# Recognition of a Methanosarcinaceae glutaredoxin domain by a minibinder

The target was a glutaredoxin domain-containing protein from Methanosarcinaceae: MGNVPVMIFVRGGCPFCSKLMEELQRRGCDFCALNIDNRANIDYLARLNLLVKAAPLVQTPNDFYVLHDLFLDYSPGSFNEALIDRIVQDMTCICN

The starting design was a 63-residue minibinder: SDQKAVMLDDGEKIWTFILDEDTDEIVMAFIRDKKNGRFYRAKDKDGIDRAYRRYLEAKRKNQ

Co-folded model of the target and the binder:
Amino acid sequence: MGNVPVMIFVRGGCPFCSKLMEELQRRGCDFCALNIDNRANIDYLARLNLLVKAAPLVQTPNDFYVLHDLFLDYSPGSFNEALIDRIVQDMTCICN
Amino acid sequence: SDQKAVMLDDGEKIWTFILDEDTDEIVMAFIRDKKNGRFYRAKDKDGIDRAYRRYLEAKRKNQ
């Protein structure tokens, strides 16, 4: 479509990653989940001068967001709701 | 199925190709314009195909 799907860099066995993907699916958001166990995805991030320290990492048209941005109190049950709302809005506001 | 991201820098734009890991088919492509930083989905199929061929050629030459 016309929107840019959110790219989410994830890792196996990551509760934060699972919760984030579930929430975006619940909101009807289209996203690309890219597993950093795959060397190509690590190499892609390295070309952007991003060293993956923790999953999830979210790439939107405007910025990159890390675990600290996306979740409050280092808890997978506690989203930064304002940021999640903004990410969802960015994905849908570009639709033509 | 699992997806992977690969990159082509053509000097003016940075292309991202999202590929199916098993088939290497292009699922979608994005462009980051270096001039203004805009990041958007590429929609021109012929342009995507030409850029992807350039990526493959560059990859082979580095081997």

The site on the target comprised strand residues Met7, Val10 and Cys32 through Asn35, helical residues including Ala40, Asn41, Tyr44, Arg47 and Leu48, and loop residues including Asn3, Val4, Pro5, Asn38 and Pro61. All structures and binding effects described here were computed, and none was measured.

Each candidate carried mutations in the binder and was compared with the reference, the best design up to that point.

## Candidate 1: p.Phe30Leu

The mutation p.Phe30Leu was predicted to be beneficial. On the binder's third strand, Phe30 had rested against target Pro5, whereas leucine reached both Pro5 and Val4. A branched aliphatic group may have fitted this nonpolar loop better than a flat ring. Although binder Phe39 lost contact with target Met7, this candidate became the reference.

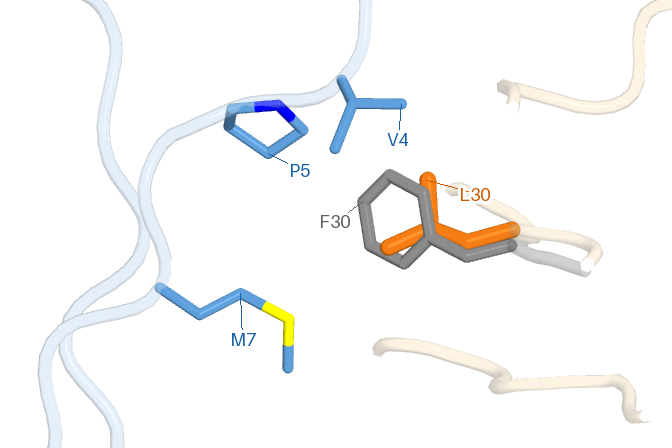
The p.Phe30Leu mutation beside target Val4, Pro5 and Met7, with the old side chain in gray, the new one in orange and target residues in blue. These views use one predicted model apiece and draw its polar contacts as dashes; the text counts only contacts that most of the models share.

## Candidate 2: p.Met28Tyr

With p.Met28Tyr, predicted affinity was essentially unchanged. Tyrosine covered target Pro5 and Cys32 as methionine had, suggesting that this third-strand position accepted either a flexible chain or a ring. A hydrogen bond from the backbone of binder Met7 to target Arg47 disappeared at no evident cost. The reference kept Met28.

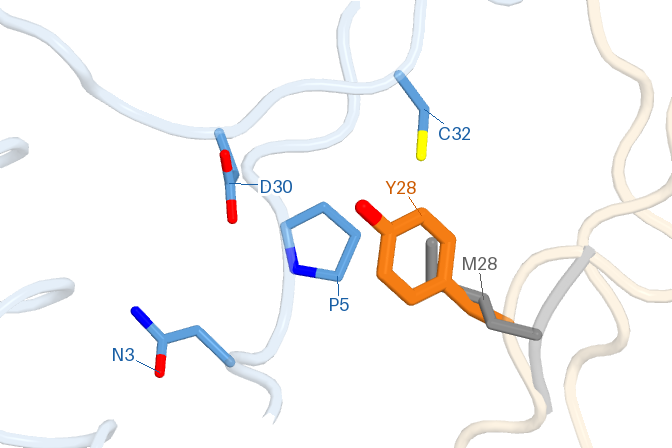
The p.Met28Tyr mutation with target Asn3, Pro5, Asp30 and Cys32.

## Candidate 3: p.Ala5Leu

Predicted affinity fell with p.Ala5Leu. Ala5, on the binder's first strand, lay against target Tyr44 and made a backbone hydrogen bond to Asn41. Leucine preserved both interactions and also reached target Met7, Phe9 and Leu34. Elsewhere, binder residues 30 and 39 gained target Met7, but binder Met7 lost target Leu48 and binder Met28 lost target Cys32. The added bulk may have shifted the binder on its site, and Ala5 was retained.

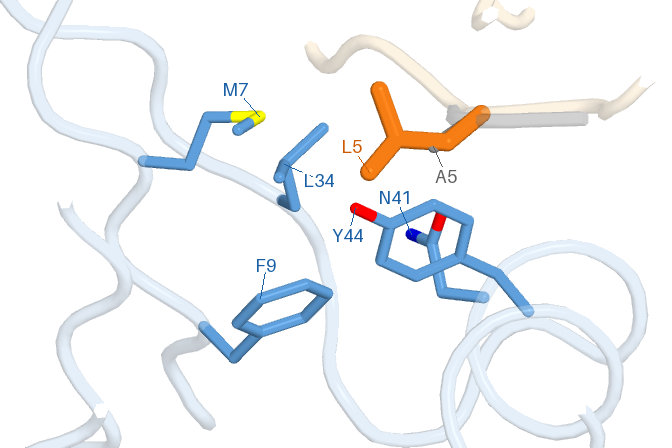
The p.Ala5Leu mutation among target Met7, Phe9, Leu34, Asn41 and Tyr44.

## Candidate 4: p.Leu30Arg + p.Phe39Glu

The pair p.Leu30Arg + p.Phe39Glu was predicted to be severely deleterious, and the complex could no longer be modelled reliably. In the reference, binder Leu30 touched target Val4 and Pro5, while Phe39, on the fourth strand, touched Val4 and Pro61. Charged groups are costly to bury against such nonpolar residues, which probably explained the result, although the two mutations could not be judged separately. Both were discarded.

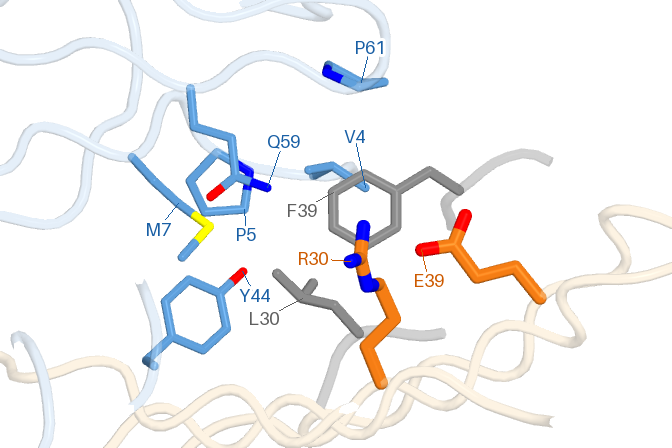
The p.Leu30Arg + p.Phe39Glu variant laid onto the reference pose, near target Val4, Pro5, Met7 and Pro61.

## Candidate 5: p.Asp2Asn

The mutation p.Asp2Asn was predicted to be neutral. Asp2, in the binder's N-terminal loop, only grazed target Asn35, and asparagine made similarly faint contact with Ala33 and Asn35. Removing the charge from this small polar side chain seemed to matter little, and the reference stood.

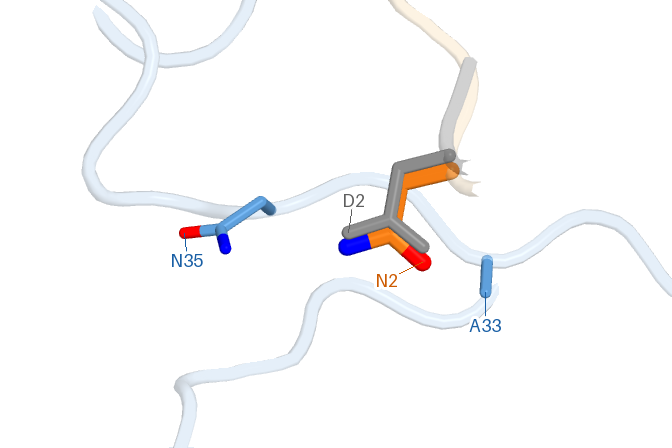
The p.Asp2Asn mutation next to target Ala33 and Asn35.

## Candidate 6: p.Val6Ala + p.Glu21Gln

Together, p.Val6Ala + p.Glu21Gln left predicted affinity about level. Binder position 6, on the first strand, stayed peripheral, brushing target Ala40 as valine and Tyr44 as alanine. In a binder loop, Gln21 kept the hydrogen bond that glutamate had made to target Asn38, though with less packing, so that bond apparently needed no charge. Binder Ile18 gained contact with target Met7. Neither mutation was adopted.

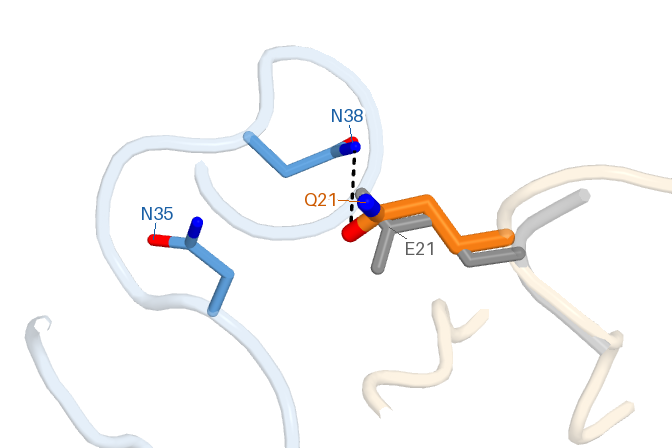
The p.Glu21Gln mutation with target Asn35 and Asn38.

## Candidate 7: p.Gln3His + p.Ala5Met

Predicted affinity dropped sharply with p.Gln3His + p.Ala5Met. Both first-strand positions kept their backbone hydrogen bonds to target Asn41. Histidine added packing against target Cys32 and Leu34 and a hydrogen bond to the Ala33 backbone, while methionine extended beyond Tyr44 to Phe9 and Leu34. As with leucine at position 5, binder Met28 lost target Cys32. Crowding at position 5 was again plausible, but histidine may have shared the blame. The pair was set aside.

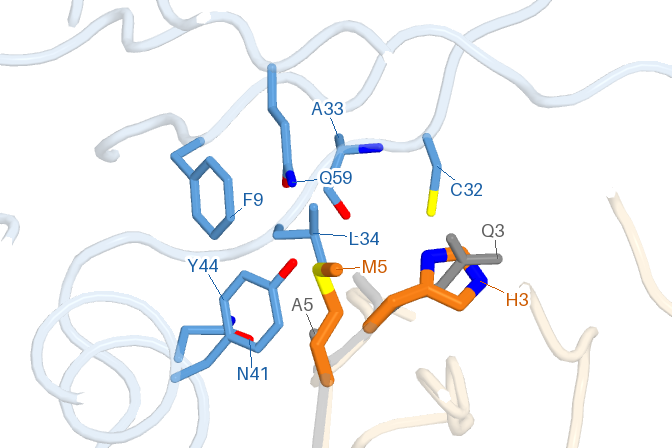
The p.Gln3His + p.Ala5Met mutations with target Phe9, Cys32, Ala33, Leu34, Asn41 and Tyr44.

## Candidate 8: p.Arg41Leu

The mutation p.Arg41Leu was predicted to be harmful. At this fourth-strand position, both arginine and leucine lay against target Gly2. The backbone of binder Met7 lost its hydrogen bond to target Arg47, but that loss had been tolerated in candidate 2, so the contacts offered no clear explanation. Arg41 stayed.

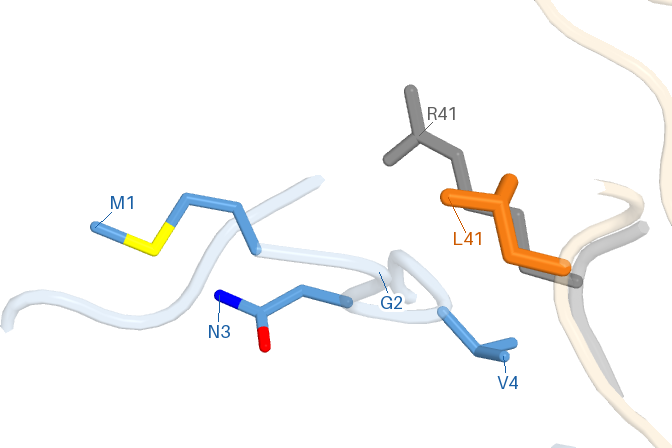
The p.Arg41Leu mutation beside target Met1, Gly2, Asn3 and Val4.

## Candidate 9: p.Ala5Thr

A steep fall in predicted affinity followed p.Ala5Thr. Threonine retained alanine's interactions with target Asn41 and Tyr44, added a further hydrogen bond to Asn41 and touched Leu34. Binder Ile18 also reached target Cys32. These gains did not account for the outcome. Since every larger residue tried at position 5 appeared in a poorer candidate, the space there probably suited little more than a methyl group. Alanine remained in place.

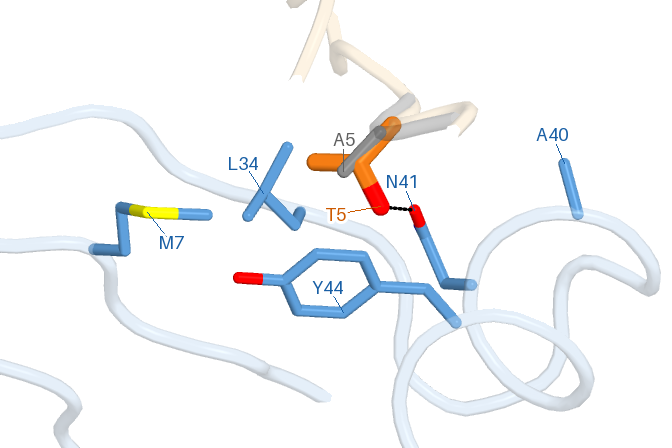
The p.Ala5Thr mutation among target Met7, Leu34, Ala40, Asn41 and Tyr44.

## Candidate 10: p.Gln3Asn + p.Phe39Met

The combination p.Gln3Asn + p.Phe39Met was predicted to be helpful. Binder Gln3 had offered a backbone hydrogen bond to target Asn41. Asparagine kept it, packed against Leu34, bonded to the Ala33 backbone and formed backbone-to-backbone hydrogen bonds with Ala33 and Asn35. The shorter side chain may have let the binder's first strand pair with the target's strand.

Binder Met39 covered target Val4 and Pro61 just as phenylalanine had, and binder Ile18 gained target Met7. This comparison alone could not divide the credit, and both mutations entered the reference.

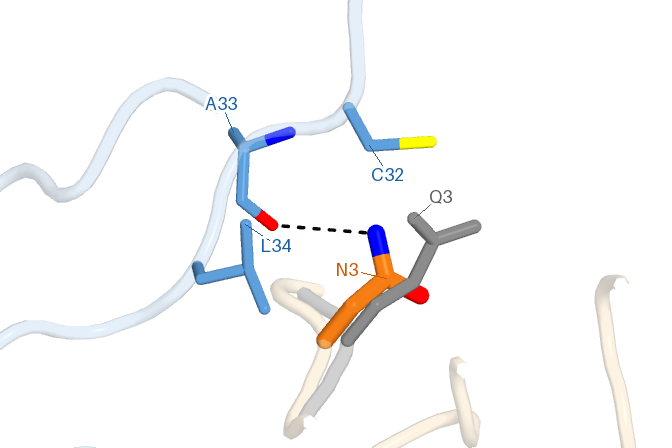
The p.Gln3Asn mutation alongside target Cys32, Ala33 and Leu34.

## Candidate 11: p.Lys13Arg

The exchange p.Lys13Arg was predicted to be harmless. Neither basic residue at this position on the binder's second strand made lasting contact with the target, consistent with the lack of effect. Lys13 was kept.

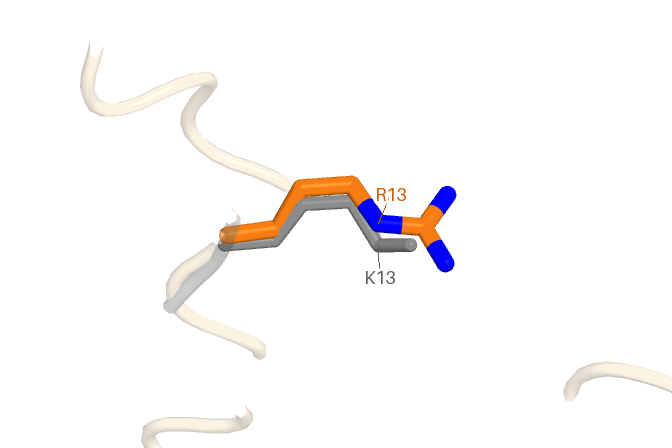
The p.Lys13Arg mutation, with no target residue near enough to be drawn.

## Candidate 12: p.Asp9Met

With p.Asp9Met, predicted affinity declined. Both side chains at this first-strand position only skimmed target Arg47, but aspartate may have supplied a charge attraction that methionine could not. Binder Asn3 also lost its backbone pairing with target Asn35, hinting at a disturbance along the strand. The reference retained Asp9.

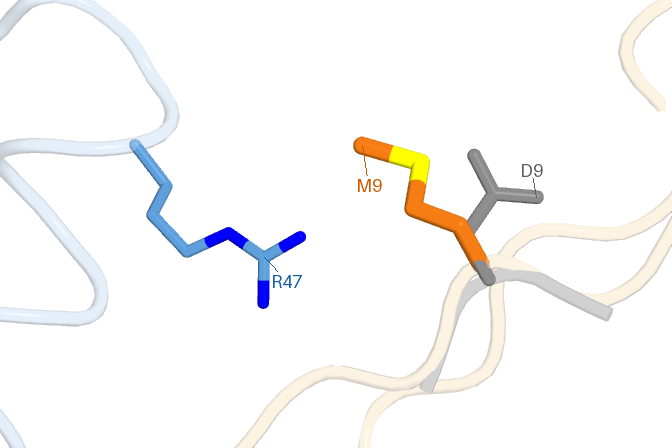
The p.Asp9Met mutation near target Arg47.

## Candidate 13: p.Thr16Gly

The mutation p.Thr16Gly was predicted to be strongly deleterious, leaving no trustworthy model of the complex. Thr16, on the binder's second strand, had leaned against target Tyr44. Glycine removed that side chain and also tends to destabilize β-strands, so both the interface and the fold may have suffered. The mutation was dropped.

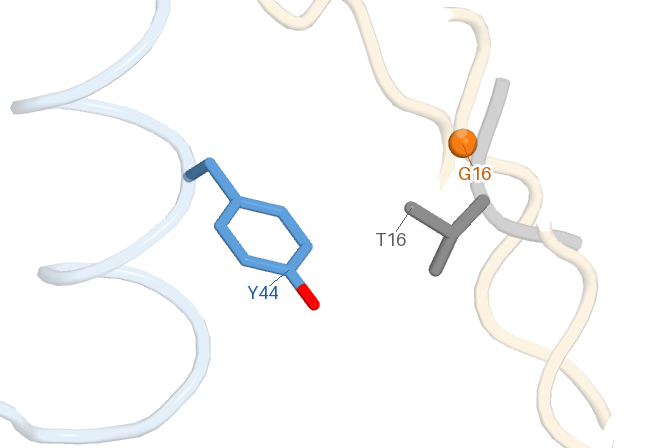
The p.Thr16Gly mutation opposite target Tyr44.

## Candidate 14: p.Met7Gln + p.Met39Phe

Predicted affinity hardly moved with p.Met7Gln + p.Met39Phe. On the first strand, binder Met7 had spanned target Tyr44, Arg47 and Leu48, whereas the more polar glutamine touched only Tyr44. Phe39 matched methionine's contacts with target Val4 and Pro61.

Elsewhere, binder Ile18 lost target Met7 and binder Leu30 lost target Val4. Binder Lys4 gained target Asn38, however, and binder Glu21 gained packing and a hydrogen bond with target Asn35. Gains and losses may have balanced, and the reference was unchanged.

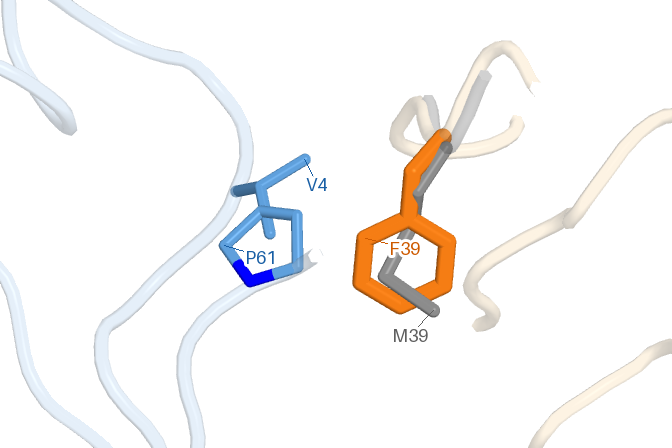
The p.Met39Phe mutation with target Val4 and Pro61.

## Candidate 15: p.Asp2Leu

Predicted affinity rose with p.Asp2Leu. Binder Asp2 had by now settled against target Asn35, and leucine extended that contact to the nonpolar Val10 and Ala33. Binder Lys4 and Glu21 gained the same interactions as in candidate 14, where they had brought no net benefit. Because asparagine at position 2 had earlier been neutral, hydrophobic coverage seemed a likelier cause than removal of the charge. This candidate became the reference.

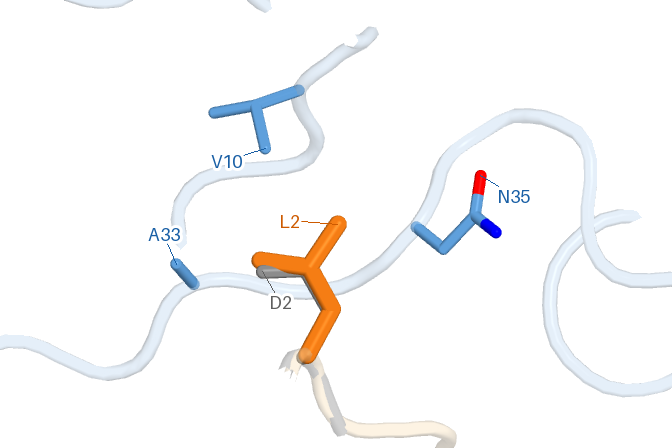
The p.Asp2Leu mutation against target Val10, Ala33 and Asn35.

## Candidate 16: p.Met7Arg + p.Arg41Gln

The pair p.Met7Arg + p.Arg41Gln was predicted to be very harmful. Binder Arg7 kept methionine's contacts with target Tyr44 and Leu48 but lost Arg47, possibly through repulsion between like charges. At binder position 41, arginine's packing against target Asn3 gave way to a hydrogen bond from glutamine to that residue's backbone. Replacing Arg41 had been unfavorable before, so either mutation could have contributed. Neither was carried forward.

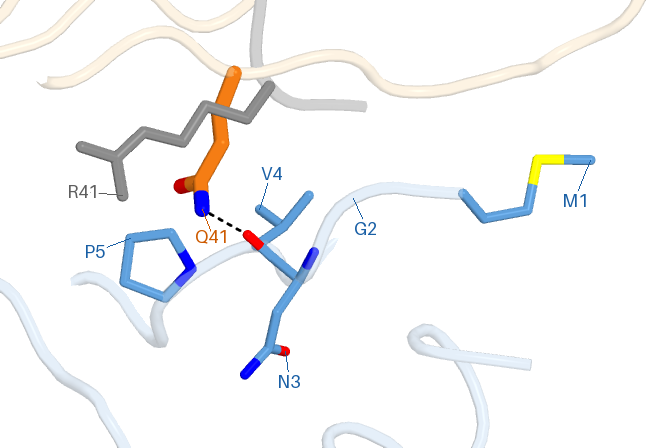
The p.Arg41Gln mutation beside target Met1, Gly2, Asn3, Val4 and Pro5.

## Candidate 17: p.Met39Phe

On its own, p.Met39Phe was predicted to be neutral. Both residues covered target Val4 and Pro61, and a new hydrogen bond from binder Arg32 to target Asn62 brought no evident advantage. This reversion suggested that p.Gln3Asn had supplied most of the gain in candidate 10. The reference kept Met39.

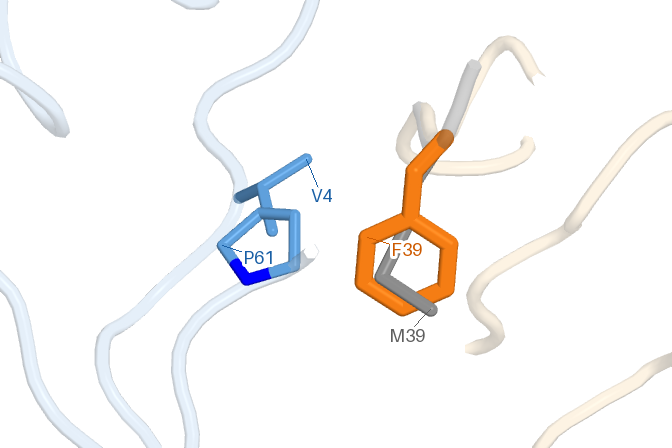
The p.Met39Phe mutation next to target Val4 and Pro61.

## The resulting design

The best design overall was candidate 15, carrying p.Asp2Leu + p.Gln3Asn + p.Phe30Leu + p.Phe39Met: SLNKAVMLDDGEKIWTFILDEDTDEIVMALIRDKKNGRMYRAKDKDGIDRAYRRYLEAKRKNQ

Its predicted binding was far better than that of the starting design, and its interface was modelled with confidence.

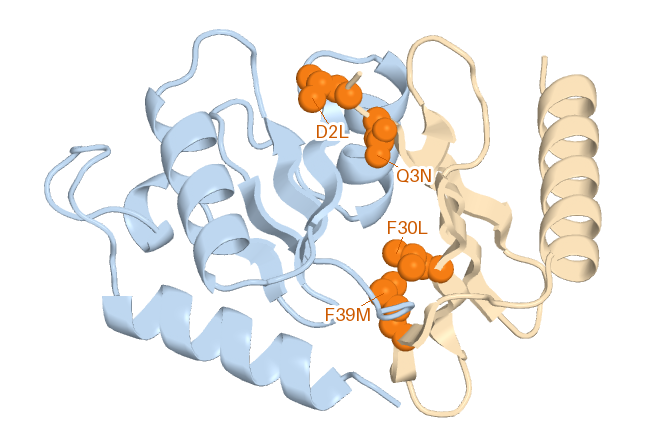
The whole final complex, with the target in pale blue, the binder in pale orange and the side chains that differ from the start as orange spheres.

## What the predictions favored for this target

Along the target's strand, the predictions favored a hydrophobic leucine at binder position 2, covering target Val10 and Ala33, and asparagine at position 3, pairing with the backbone of target Ala33 and Asn35. Nearby, glutamate or glutamine at binder position 21 could hydrogen-bond to target Asn38.

Against the helix bearing target Tyr44, they favored a small alanine at binder position 5 and threonine over glycine at position 16. Methionine at position 7 spanned target Tyr44, Arg47 and Leu48, although glutamine was tolerated in one combination.

The patch formed by target Val4, Pro5, Cys32 and Pro61 was best served by largely nonpolar binder residues: methionine or tyrosine at 28, leucine at 30, and methionine or phenylalanine at 39.

The predictions argued against enlarging binder Ala5, even for extra contacts, and against charging positions 30 and 39 together. They also favored keeping binder Asp9 and Arg41, despite their modest contacts, and warranted caution over a positive charge at position 7, facing target Arg47.